# Fitting an antibody to HigA

How can an antibody cover hydrophobic side chains without burying their polar neighbors unpaired? That is the problem posed by this site on the killer suppression protein HigA from Shewanella, where leucines, isoleucines and valines lie among acidic residues and exposed backbone.

Target sequence: MEISFSSKELRVICEQQCEADRQLGESVARVLRARLTDLFAVERYDDMPLGNVRIAFIDSEECITIDIKDGVVMCLISGHMNTPRTLAKTIDWAKVSRLKLVYIGTNL

Starting antibody Fv: VH: EVQLLESGGGLVQPGGSLRLSCAASGFTFSNNDMMWVRQAPGKGLEWVSGILLQINKRVYADSVKGRFTISRDNSKNTLYLQMNSLRAEDTAVYYCAYQSFINLIFDYKDIWGQGTMVTVSS VL: DIQMTQSPSTLSASVGDRVTITCRASQSIYSHLAWYQQKPGKAPKLLIYKASNLYSGVPSRFSGSGSGTEFTLTISSLQPDDFATYYCQQQYKGGTFGQGTKVEIK

Backbone model:
């Protein structure tokens, strides 16, 4: 799948090992990189091999939540300009090939 | 340069309502988690509510759940706490503060307002 | 809510003493814990974040340790400016504070 980022800070943490290690610690950052590698390799979010991947609602918006380590999770939304939706107006995740990372942290 | 300023405190009867405001200056709301923390006279700190501003997720202490609502207005760079069904136990100084719920803030900052007093009494 | 229990509630100490304050969580919070100092009539000040990281401008005599459910704030040599009340805060689910530890002059 293709991954974009909602902020420069999130992009730097995902693209630069030194910064990820500094922000998250080496252990959590290594698992984050593994989750990102898996996301780049799969065609659909539900093909993810690890991370207890699930759909959640945050402030009435659908997002994908993936466990990293030590209570840290990542949260992604559809990365499409026109998000595919069902007639019920929920996201048609089978047609989603682009994700946007919007959150890494706790309290989810 | 970065400041938080609380307002809207005062005297209110039990069962009443009050809305607190926290005006922020010197930073943008979009990347910062925020909280409300209260302190009753002569007592300790009590976390009341928080908001993950990046994803607009709201969290509440059990003692205020269903009665209080945290919200924001980005156009006014202001955080709110709507307090309903007020009780004597809610009497406290209320602080707004920068809350780091996530470990990803490059500038970990410790910013608190001066507090606003809420008194709930008949 | 995750409950945070501090001990002791009050501590009497002299300048130069080593001070240790303990905080216990009702469930694992991993390392998502902060320590604050508060003086009367003032807002709290952050000392330690992520259990062991010293906040900018905080003297090196302050240190934090622990993970999971048990955490310690240590002041290696107490100074006159350190007489205050200290709070832990968990930052894993919500932001619950401990009840506080008052450090007083002996």
């Amino acid at each position: 799948m293709e991954i974009s980022f909602s902020s420069k800070e999130l992009r730097v943490i995902c693209e630069q090992q030194c910064e990820a290690d500094r922000q998250l610690g080496e252990s959590v950052a290594r698992v984050l990189r593994a989750r990102l590698t898996d996301l780049f390799a799969v065609e659909r979010y539900d093909d993810m091999p690890l991370g207890n991947v699930r759909i959640a609602f945050i402030d009435s918006e659908e997002c994908i939540t993936i466990d990293i380590k030590d209570g840290v999770v990542m949260c992604l939304i559809s990365g499409h300009m026109n998000t595919p939706r069902t007639l019920a107006k929920t996201i048609d995740w089978a047609k989603v090939s682009r994700l946007k990372l919007v959150y890494i942290g706790t309290n989810l | 340069e970065v400041q938080l300023l609380e307002s809207g405190g005062g005297l209110v009867q039990p069962g009443g309502s009050l809305r607190l405001s926290c005006a922020a200056s010197g930073f943008t709301f979009s990347n910062n988690d925020m909280m409300w923390v209260r302190q009753a006279p002569g007592k300790g700190l009590e976390w009341v509510s928080g908001i993950l501003l990046q994803i607009n997720k709201r969290v509440y202490a059990d003692s205020v759940k269903g009665r209080f609502t945290i919200s924001r207005d980005n156009s006014k760079n202001t955080l709110y706490l709507q307090m309903n069904s007020l009780r004597a136990e809610d009497t406290a100084v209320y602080y707004c503060a920068y809350q780091s719920f996530i470990n990803l803030i490059f500038d970990y900052k410790d910013i608190w307002g001066q507090g606003t007093m809420v008194t709930v009494s008949s | 809510d995750i409950q945070m229990t501090q001990s002791p509630s009050t501590l009497s100490a002299s300048v130069g003493d080593r001070v240790t304050i303990t905080c216990r969580a009702s469930q694992s919070i991993y390392s998502h814990l902060a320590w604050y100092q508060q003086k009367p009539g003032k807002a709290p000040k952050l000392l330690i974040y992520k259990a062991s990281n010293l906040y900018s401008g905080v003297p090196s005599r302050f240190s934090g340790s622990g993970s999971g459910t048990e955490f310690t704030l240590t002041i290696s040599s107490l100074q006159p400016d350190d007489f205050a009340t200290y709070y832990c805060q968990q930052q894993y689910k919500g932001g619950t504070f401990g009840q506080g530890t008052k450090v007083e002059i002996k």

Numbering runs sequentially along each chain, not by an antibody scheme. All structures and binding effects here are computed, and none has been checked by experiment. Each variant is built from, and compared with, the best design so far.

## The hypervariable loops around the site

What follows from heavy-chain N56S/F106G with light-chain Y30Q? Heavy-chain Asn56 hydrogen-bonds to target Asp59, heavy-chain Phe106 rests on target Gln23, and light-chain Tyr30 covers target Asp70 and Gly71. Predicted affinity is far lower. No reliable pose emerges, perhaps because two aromatic surfaces disappear together.

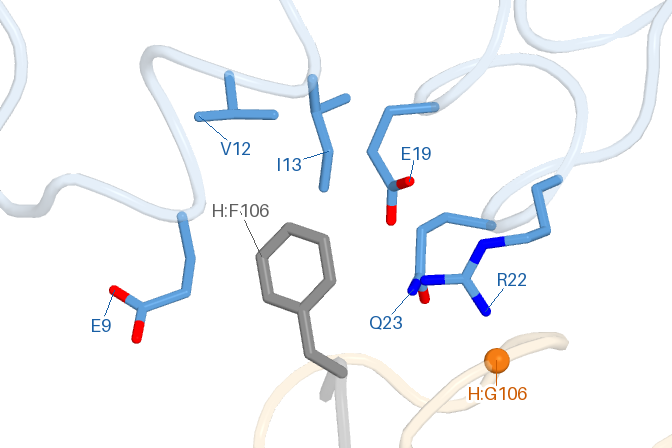
Heavy-chain F106G is overlaid on the earlier pose near target Glu9, Ile13 and Gln23, with the old side chain gray, the new one orange and target residues blue. The close-ups each come from a single predicted structure, whose polar contacts are dashed; only those that persist from model to model count as bonds in the text.

How does heavy-chain F101Y/F106Y with light-chain G94D fare? Heavy-chain Phe101 grazes target Thr106, Phe106 meets target Gln23, and the backbone of light-chain Gly94 hydrogen-bonds to target Asn107. The variant ranks lower. The new tyrosines reach target Asn107 and Arg22, respectively, but light-chain Asp94 loses the backbone bond, and both CDR-H2 bonds to target Asp59 vanish. New polar contacts elsewhere apparently do not compensate.

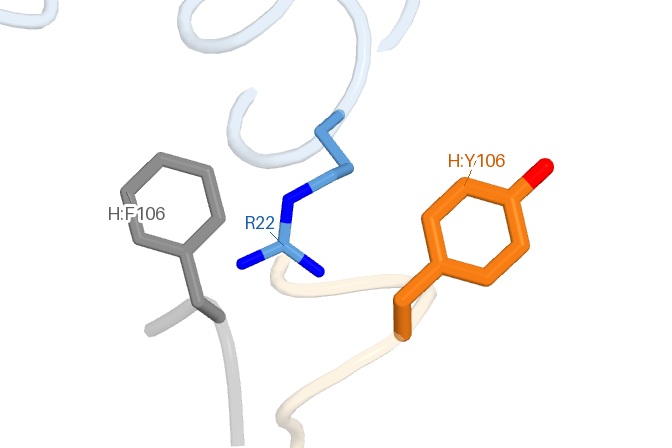
Heavy-chain F106Y is shown by target Arg22, with the old binder overlaid on the new pose.

What about heavy-chain L52F/I55D with light-chain Y92R? Heavy-chain Leu52 touches target Tyr103 and Asn107, while Ile55 nestles against target Ile58, Val102 and Tyr103. Light-chain Tyr92 lies on target Gly71 and Thr106 and pairs backbones with target Asn107. This is a much poorer predicted binder. Its placement is uncertain, but a carboxylate in that hydrophobic patch is one plausible cost.

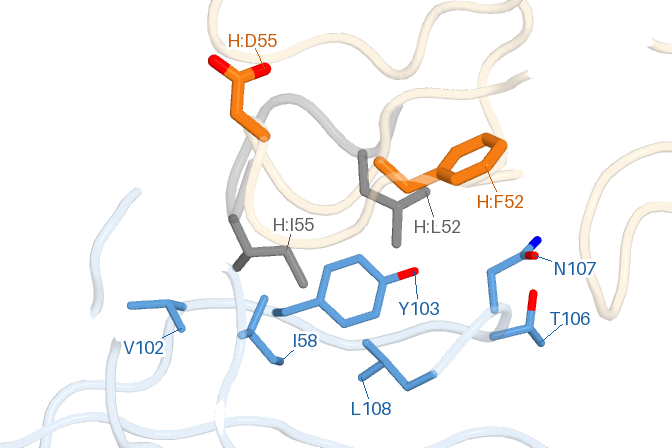
Heavy-chain L52F/I55D is overlaid on the earlier pose beside target Ile58, Val102 and Tyr103.

What does heavy-chain Q54P/N103P/F106T do? Gln54 brushes target Ser7, Val102 and Tyr103, Asn103 brushes target Gln23, and Phe106 packs there. The set is expected to reduce affinity sharply. Pro54 gains packing on target Tyr103, but Thr106 only skims target Arg22. The lost ring or proline's backbone constraints could be responsible.

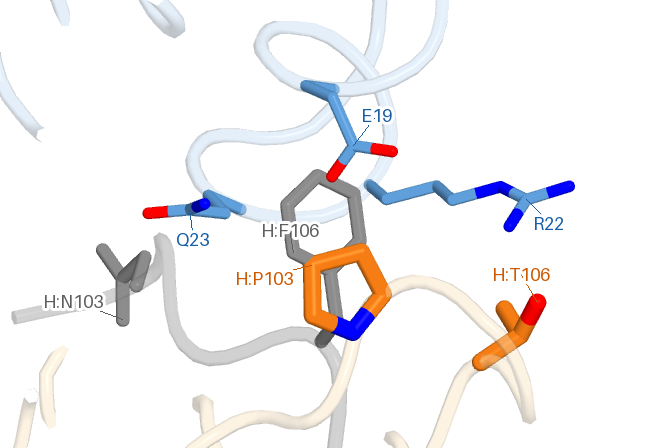
Heavy-chain N103P/F106T appears near target Glu19, Arg22 and Gln23, with the old binder overlaid on the new pose.

Where does heavy-chain Q54H/F106N with light-chain Y30G rank? Heavy-chain Gln54 is marginal at the interface, whereas Phe106 contacts target Gln23 and light-chain Tyr30 contacts target Asp70 and Gly71. It ranks far lower. There is no dependable pose to inspect, though the same two rings are again missing.

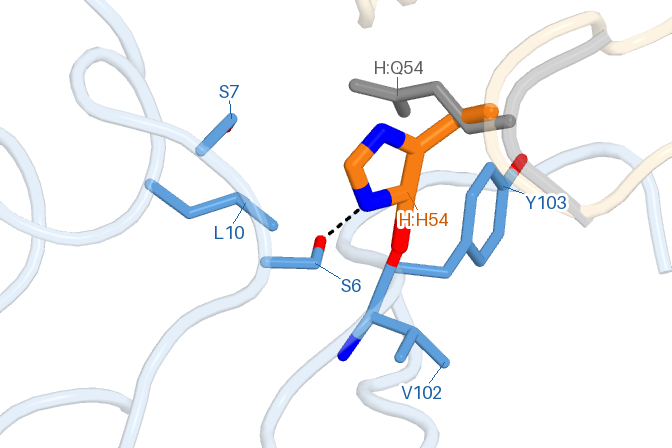
Heavy-chain Q54H is shown near target Ser7, Val102 and Tyr103.

What comes of heavy-chain I105M with light-chain Y30R/G94L? Heavy-chain Ile105 grazes target Gln23, light-chain Tyr30 sits on target Asp70 and Gly71, and light-chain Gly94 bonds to target Asn107. The combination is predicted to be very harmful. The complex cannot be modeled with confidence, so offering arginine to the acidic loop seems insufficient in this company.

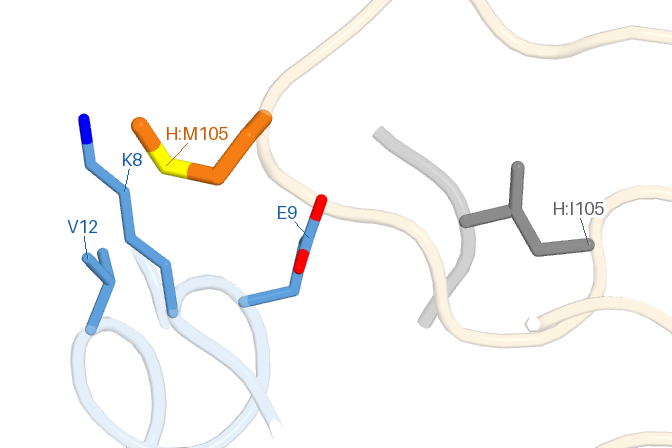
Heavy-chain I105M is overlaid on the earlier pose near target Lys8, Glu9 and Val12.

And heavy-chain L104T/F106Y with light-chain Y30L? Heavy-chain Leu104 packs against target Ile13 and Leu24, Phe106 against target Gln23, and light-chain Tyr30 against target Asp70 and Gly71. Predicted affinity is much lower. No clear pose results, but the shorter, polar threonine may cover the helices' hydrophobic face poorly.

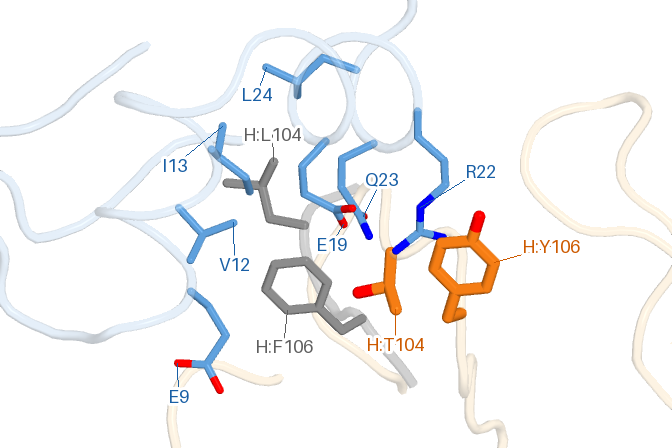
Heavy-chain L104T/F106Y is overlaid on the earlier pose near target Ile13, Gln23 and Leu24.

## The target's last strand and neighboring loops

What is the effect of heavy-chain D33N/F101N with light-chain Q91N? Heavy-chain Asp33 has no stable target contact, Phe101 skims target Thr106, and the backbone of light-chain Gln91 bonds to that threonine. The variant is a better predicted binder and becomes the best design so far. Heavy-chain Asn101 hydrogen-bonds to the backbone of target Ile104, Asn33 still makes no steady contact, and light-chain Asn91 keeps its bond. Trading an underused ring for a backbone partner is a likely benefit, though no replacement is tested alone. In this model, heavy-chain Phe106 lies against target Glu9, Val12, Ile13 and Glu19.

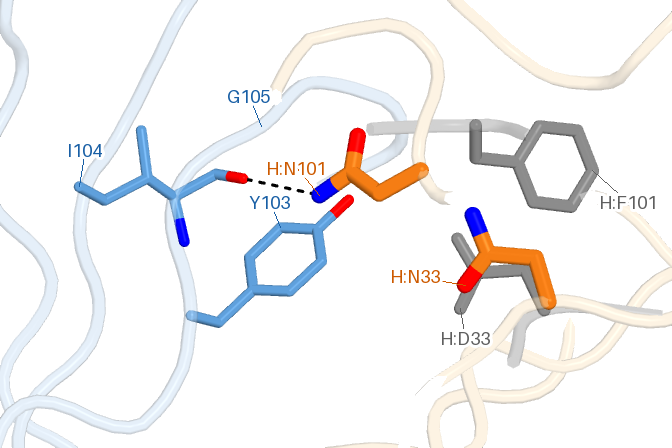
Heavy-chain D33N/F101N is shown by target Tyr103, Ile104 and Gly105, with the old binder overlaid on the new pose.

How does this design respond to heavy-chain I55V/F106Y with light-chain Y30N? Heavy-chain Ile55 sits on target Ile58, Val102 and Tyr103, Phe106 on the helices, and light-chain Tyr30 on target Asp70 and Gly71. The variant ranks far lower. Heavy-chain Val55 keeps its partners and light-chain Asn30 bonds to the backbone of target Asp70. However, heavy-chain Tyr106 only grazes target Leu24 and Asn101 loses its bond, suggesting that CDR-H3 has shifted.

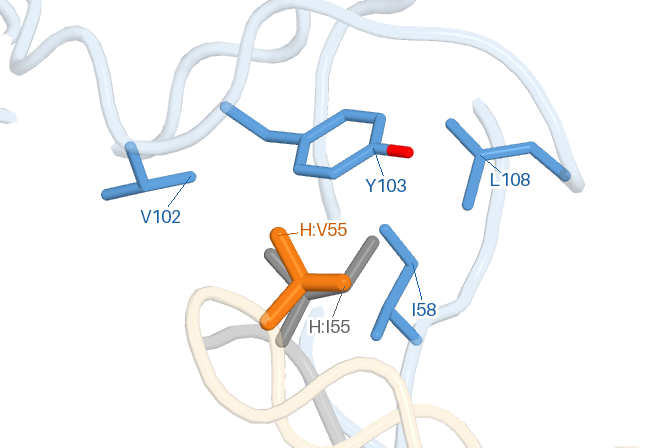
Heavy-chain I55V is shown among target Ile58, Val102, Tyr103 and Leu108.

What happens with heavy-chain N101S/F106K and light-chain N91Y? Heavy-chain Asn101 bonds to target Ile104, Phe106 covers the helical patch, and light-chain Asn91 bonds to target Thr106. These replacements are expected to reduce affinity. Heavy-chain Ser101 loses the bond, and Lys106 lands near target Arg22, where like charges probably repel. Light-chain Tyr91 retains its backbone bond.

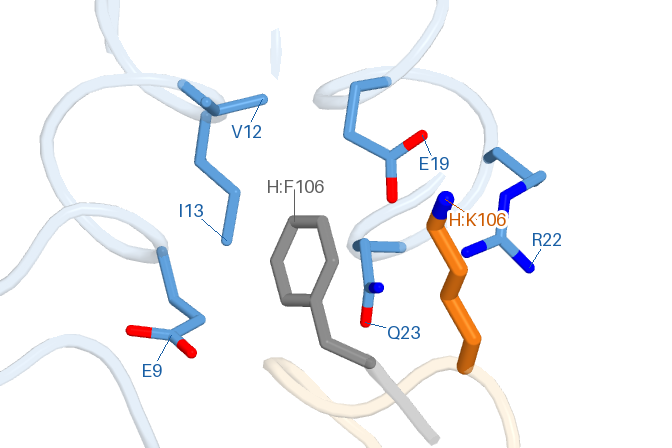
Heavy-chain F106K is shown near target Glu19, Arg22 and Gln23.

What of heavy-chain L104I with light-chain Y30I/Y92W? Heavy-chain Leu104 touches target Ile13, while the light-chain tyrosines span target Asp70, Gly71 and Thr106. Predicted affinity is far lower. Heavy-chain Ile104 and light-chain Trp92 both find additional partners, yet Trp92 no longer pairs with target Asn107, and light-chain Ile30 leaves target Gly71. Light-chain His32 and Asn91 also lose hydrogen bonds, so the added bulk may disturb the backbone fit.

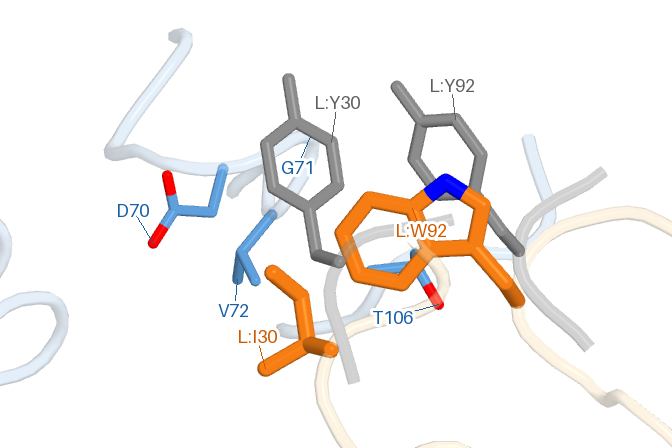
Light-chain Y30I/Y92W is shown against target Asp70, Gly71 and Thr106.

How do heavy-chain N56L/F106Y and light-chain N91G compare? Heavy-chain Asn56 bonds to target Asp59, Phe106 covers the helical patch, and light-chain Asn91 bonds to target Thr106. Together they are predicted to be very harmful. Heavy-chain Leu56 cannot hydrogen-bond to the carboxylate, Tyr106 has no steady contact, and Asn101 loses its bond. Light-chain Gly91 keeps its backbone bond, so the heavy-chain losses seem the likelier cause.

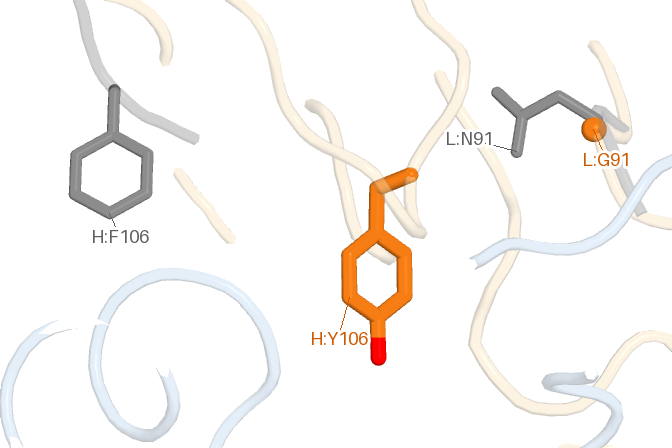
Heavy-chain F106Y and light-chain N91G appear with the old binder overlaid on the new pose and no target residue close enough to draw.

What results from heavy-chain Q54V/N103W with light-chain Y92N? Heavy-chain Gln54 now rests on target Tyr103 and Asn103 on target Gly105, while light-chain Tyr92 holds target Gly71, Thr106 and Asn107. The variant is a far poorer predicted binder. Heavy-chain Val54 moves to target Val102, and Trp103 spreads over target Leu24, Val28 and Val72. Light-chain Asn92 makes only glancing contacts, a loss that may outweigh the new packing.

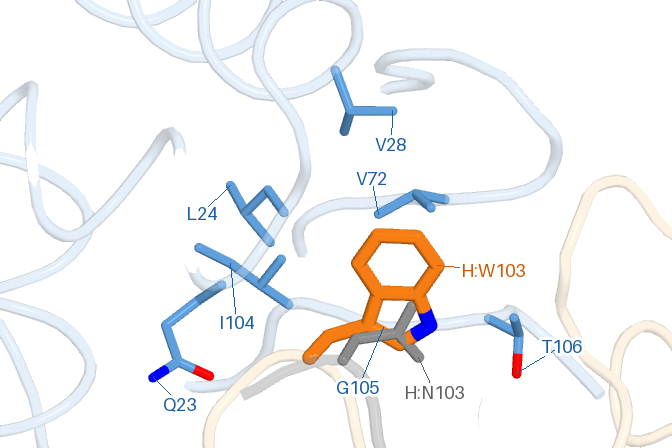
Heavy-chain N103W is shown among target Leu24, Val28, Val72 and Gly105.

## The helical face and the rim

What does heavy-chain N32G/I105P/D107N bring? Asn32 and Asp107 make no lasting target contact, and the backbone of Ile105 now hydrogen-bonds to target Gln23. The set is expected to enhance affinity and is carried forward as the best design so far. Pro105 packs on target Gln23, while Gly32 and heavy-chain Asn107 remain without steady partners. The contacts do not explain the gain, although proline might stiffen CDR-H3 and removing a negative charge might suit this acidic site.

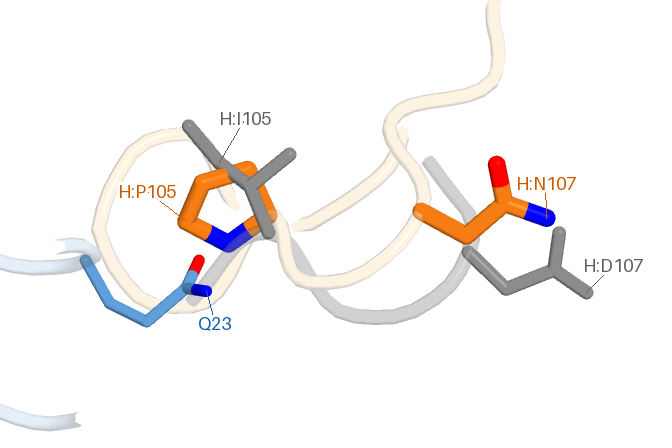
Heavy-chain I105P/D107N is shown beside target Gln23.

Where does heavy-chain L104N with light-chain Y30F/N91Y fall? Heavy-chain Leu104 now contacts target Leu10, light-chain Tyr30 covers target Asp70 and Gly71, and light-chain Asn91 bonds to target Thr106. It ranks lower. Both light-chain replacements preserve their contacts, but heavy-chain Asn104 turns toward target Arg22 and Gln23, and Pro105 and Phe106 lose their packing. A polar residue at position 104 probably anchors the loop less well.

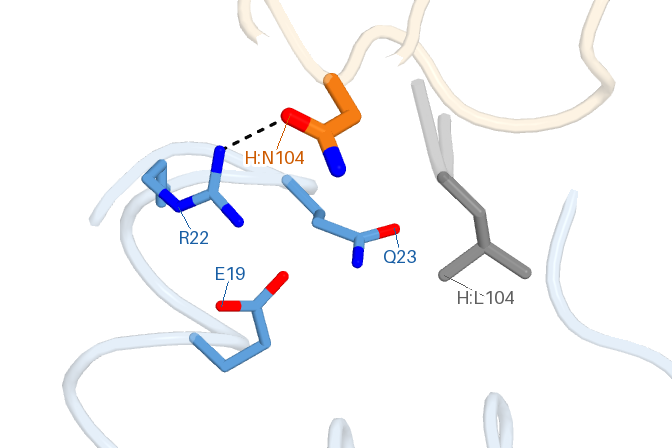
Heavy-chain L104N is shown near target Glu19, Arg22 and Gln23, with the old binder overlaid on the new pose.

What about heavy-chain N31I/R58M with light-chain Y30E? Heavy-chain Asn31 hydrogen-bonds to target Glu9, Arg58 forms a salt bridge with target Asp59, and light-chain Tyr30 lies on target Asp70 and Gly71. Predicted affinity is much lower. The pose is unresolved, but chemistry suggests a reason: two target carboxylates lose partners while another faces a like charge.

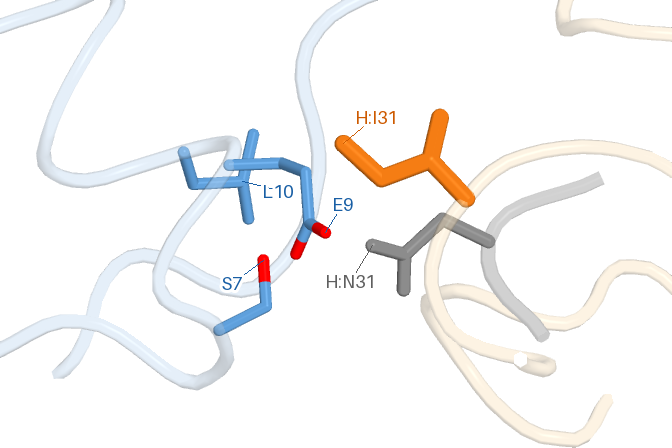
Heavy-chain N31I is shown near target Ser7, Glu9 and Leu10.

How does heavy-chain K57Q/N101H/P105D fare? Lys57 lies along target Ile58 and Leu108, Asn101 bonds to target Ile104, and Pro105 rests on target Gln23. It is a poorer predicted binder. His101 keeps the bond and adds packing on target Tyr103, but Gln57 and Asp105 make only faint contact, and Phe106 leaves target Glu9. Lost packing is the likely cost.

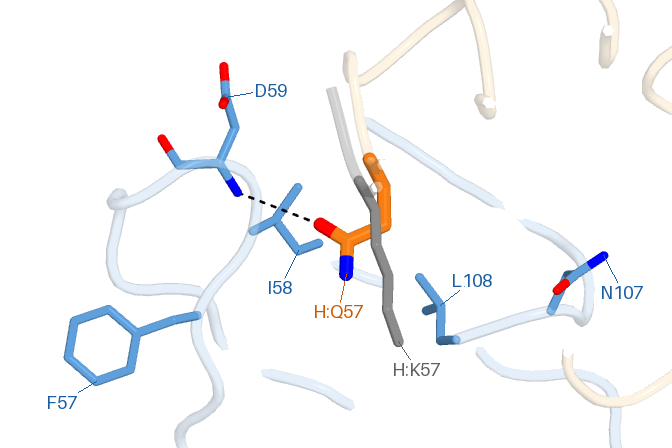
Heavy-chain K57Q is shown near target Ile58, Asp59 and Leu108.

What follows from heavy-chain F106L with light-chain Y30R/Y92H? Heavy-chain Phe106 touches target Glu9, and the light-chain tyrosines cover target Asp70, Gly71 and Thr106. The variant ranks far lower. No trustworthy pose forms, possibly because packing weakens on both chains at once.

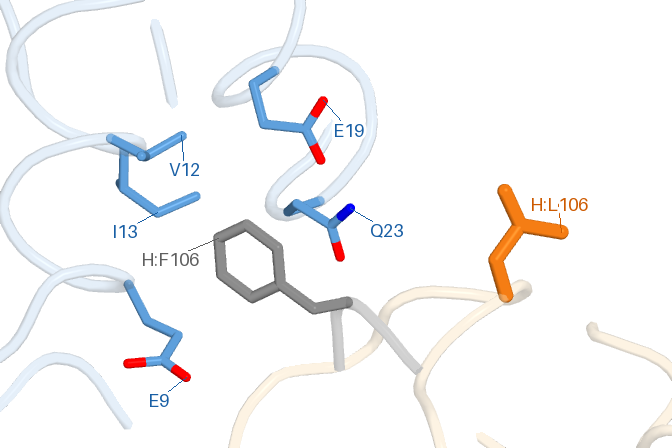
Heavy-chain F106L is overlaid on the earlier pose near target Glu9, Val12 and Ile13.

## The whole interface

The best design overall carries heavy-chain N32G/D33N/F101N/I105P/D107N and light-chain Q91N. It is a far better predicted binder than the starting antibody, with a confidently modeled interface.

Final sequence: VH: EVQLLESGGGLVQPGGSLRLSCAASGFTFSNGNMMWVRQAPGKGLEWVSGILLQINKRVYADSVKGRFTISRDNSKNTLYLQMNSLRAEDTAVYYCAYQSNINLPFNYKDIWGQGTMVTVSS VL: DIQMTQSPSTLSASVGDRVTITCRASQSIYSHLAWYQQKPGKAPKLLIYKASNLYSGVPSRFSGSGSGTEFTLTISSLQPDDFATYYCQQNYKGGTFGQGTKVEIK

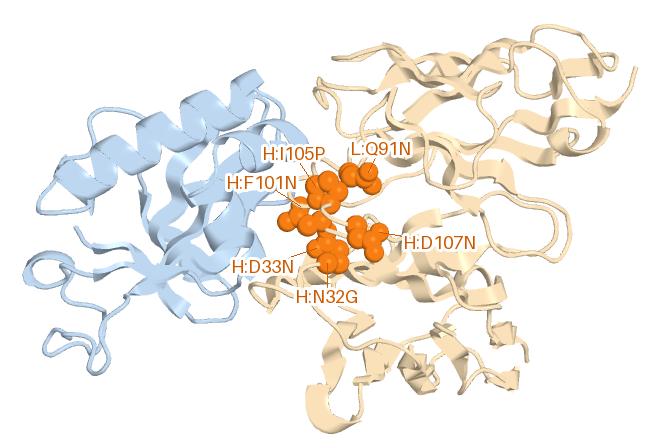
The final complex shows the target in pale blue, the binder in pale orange and side chains that differ from the start as orange spheres.

Because replacements always come in groups, preferences at single positions are inferences. In CDR-H2, the predictions favor hydrophobic heavy-chain Leu52 and Ile55 around target Tyr103, the long side chain of Lys57 along target Ile58 and Leu108, and hydrogen-bonding Asn56 and cationic Arg58 at target Asp59. In CDR-H3, they favor a side chain at heavy-chain 101 that can hydrogen-bond to the backbone of target Ile104, with nonpolar Leu104, Pro105 and Phe106 against the helices.

On the light chain, they favor aromatic Tyr30 and Tyr92 over target Asp70, Gly71 and Thr106, along with the backbone bonds from positions 91, 92 and 94. Position 91 keeps its bond with varied side chains. The predictions argue against stripping those rings, replacing heavy-chain Phe106 even with tyrosine, putting charge into the hydrophobic patch or like charges together, and gaining packing at the expense of backbone hydrogen bonds.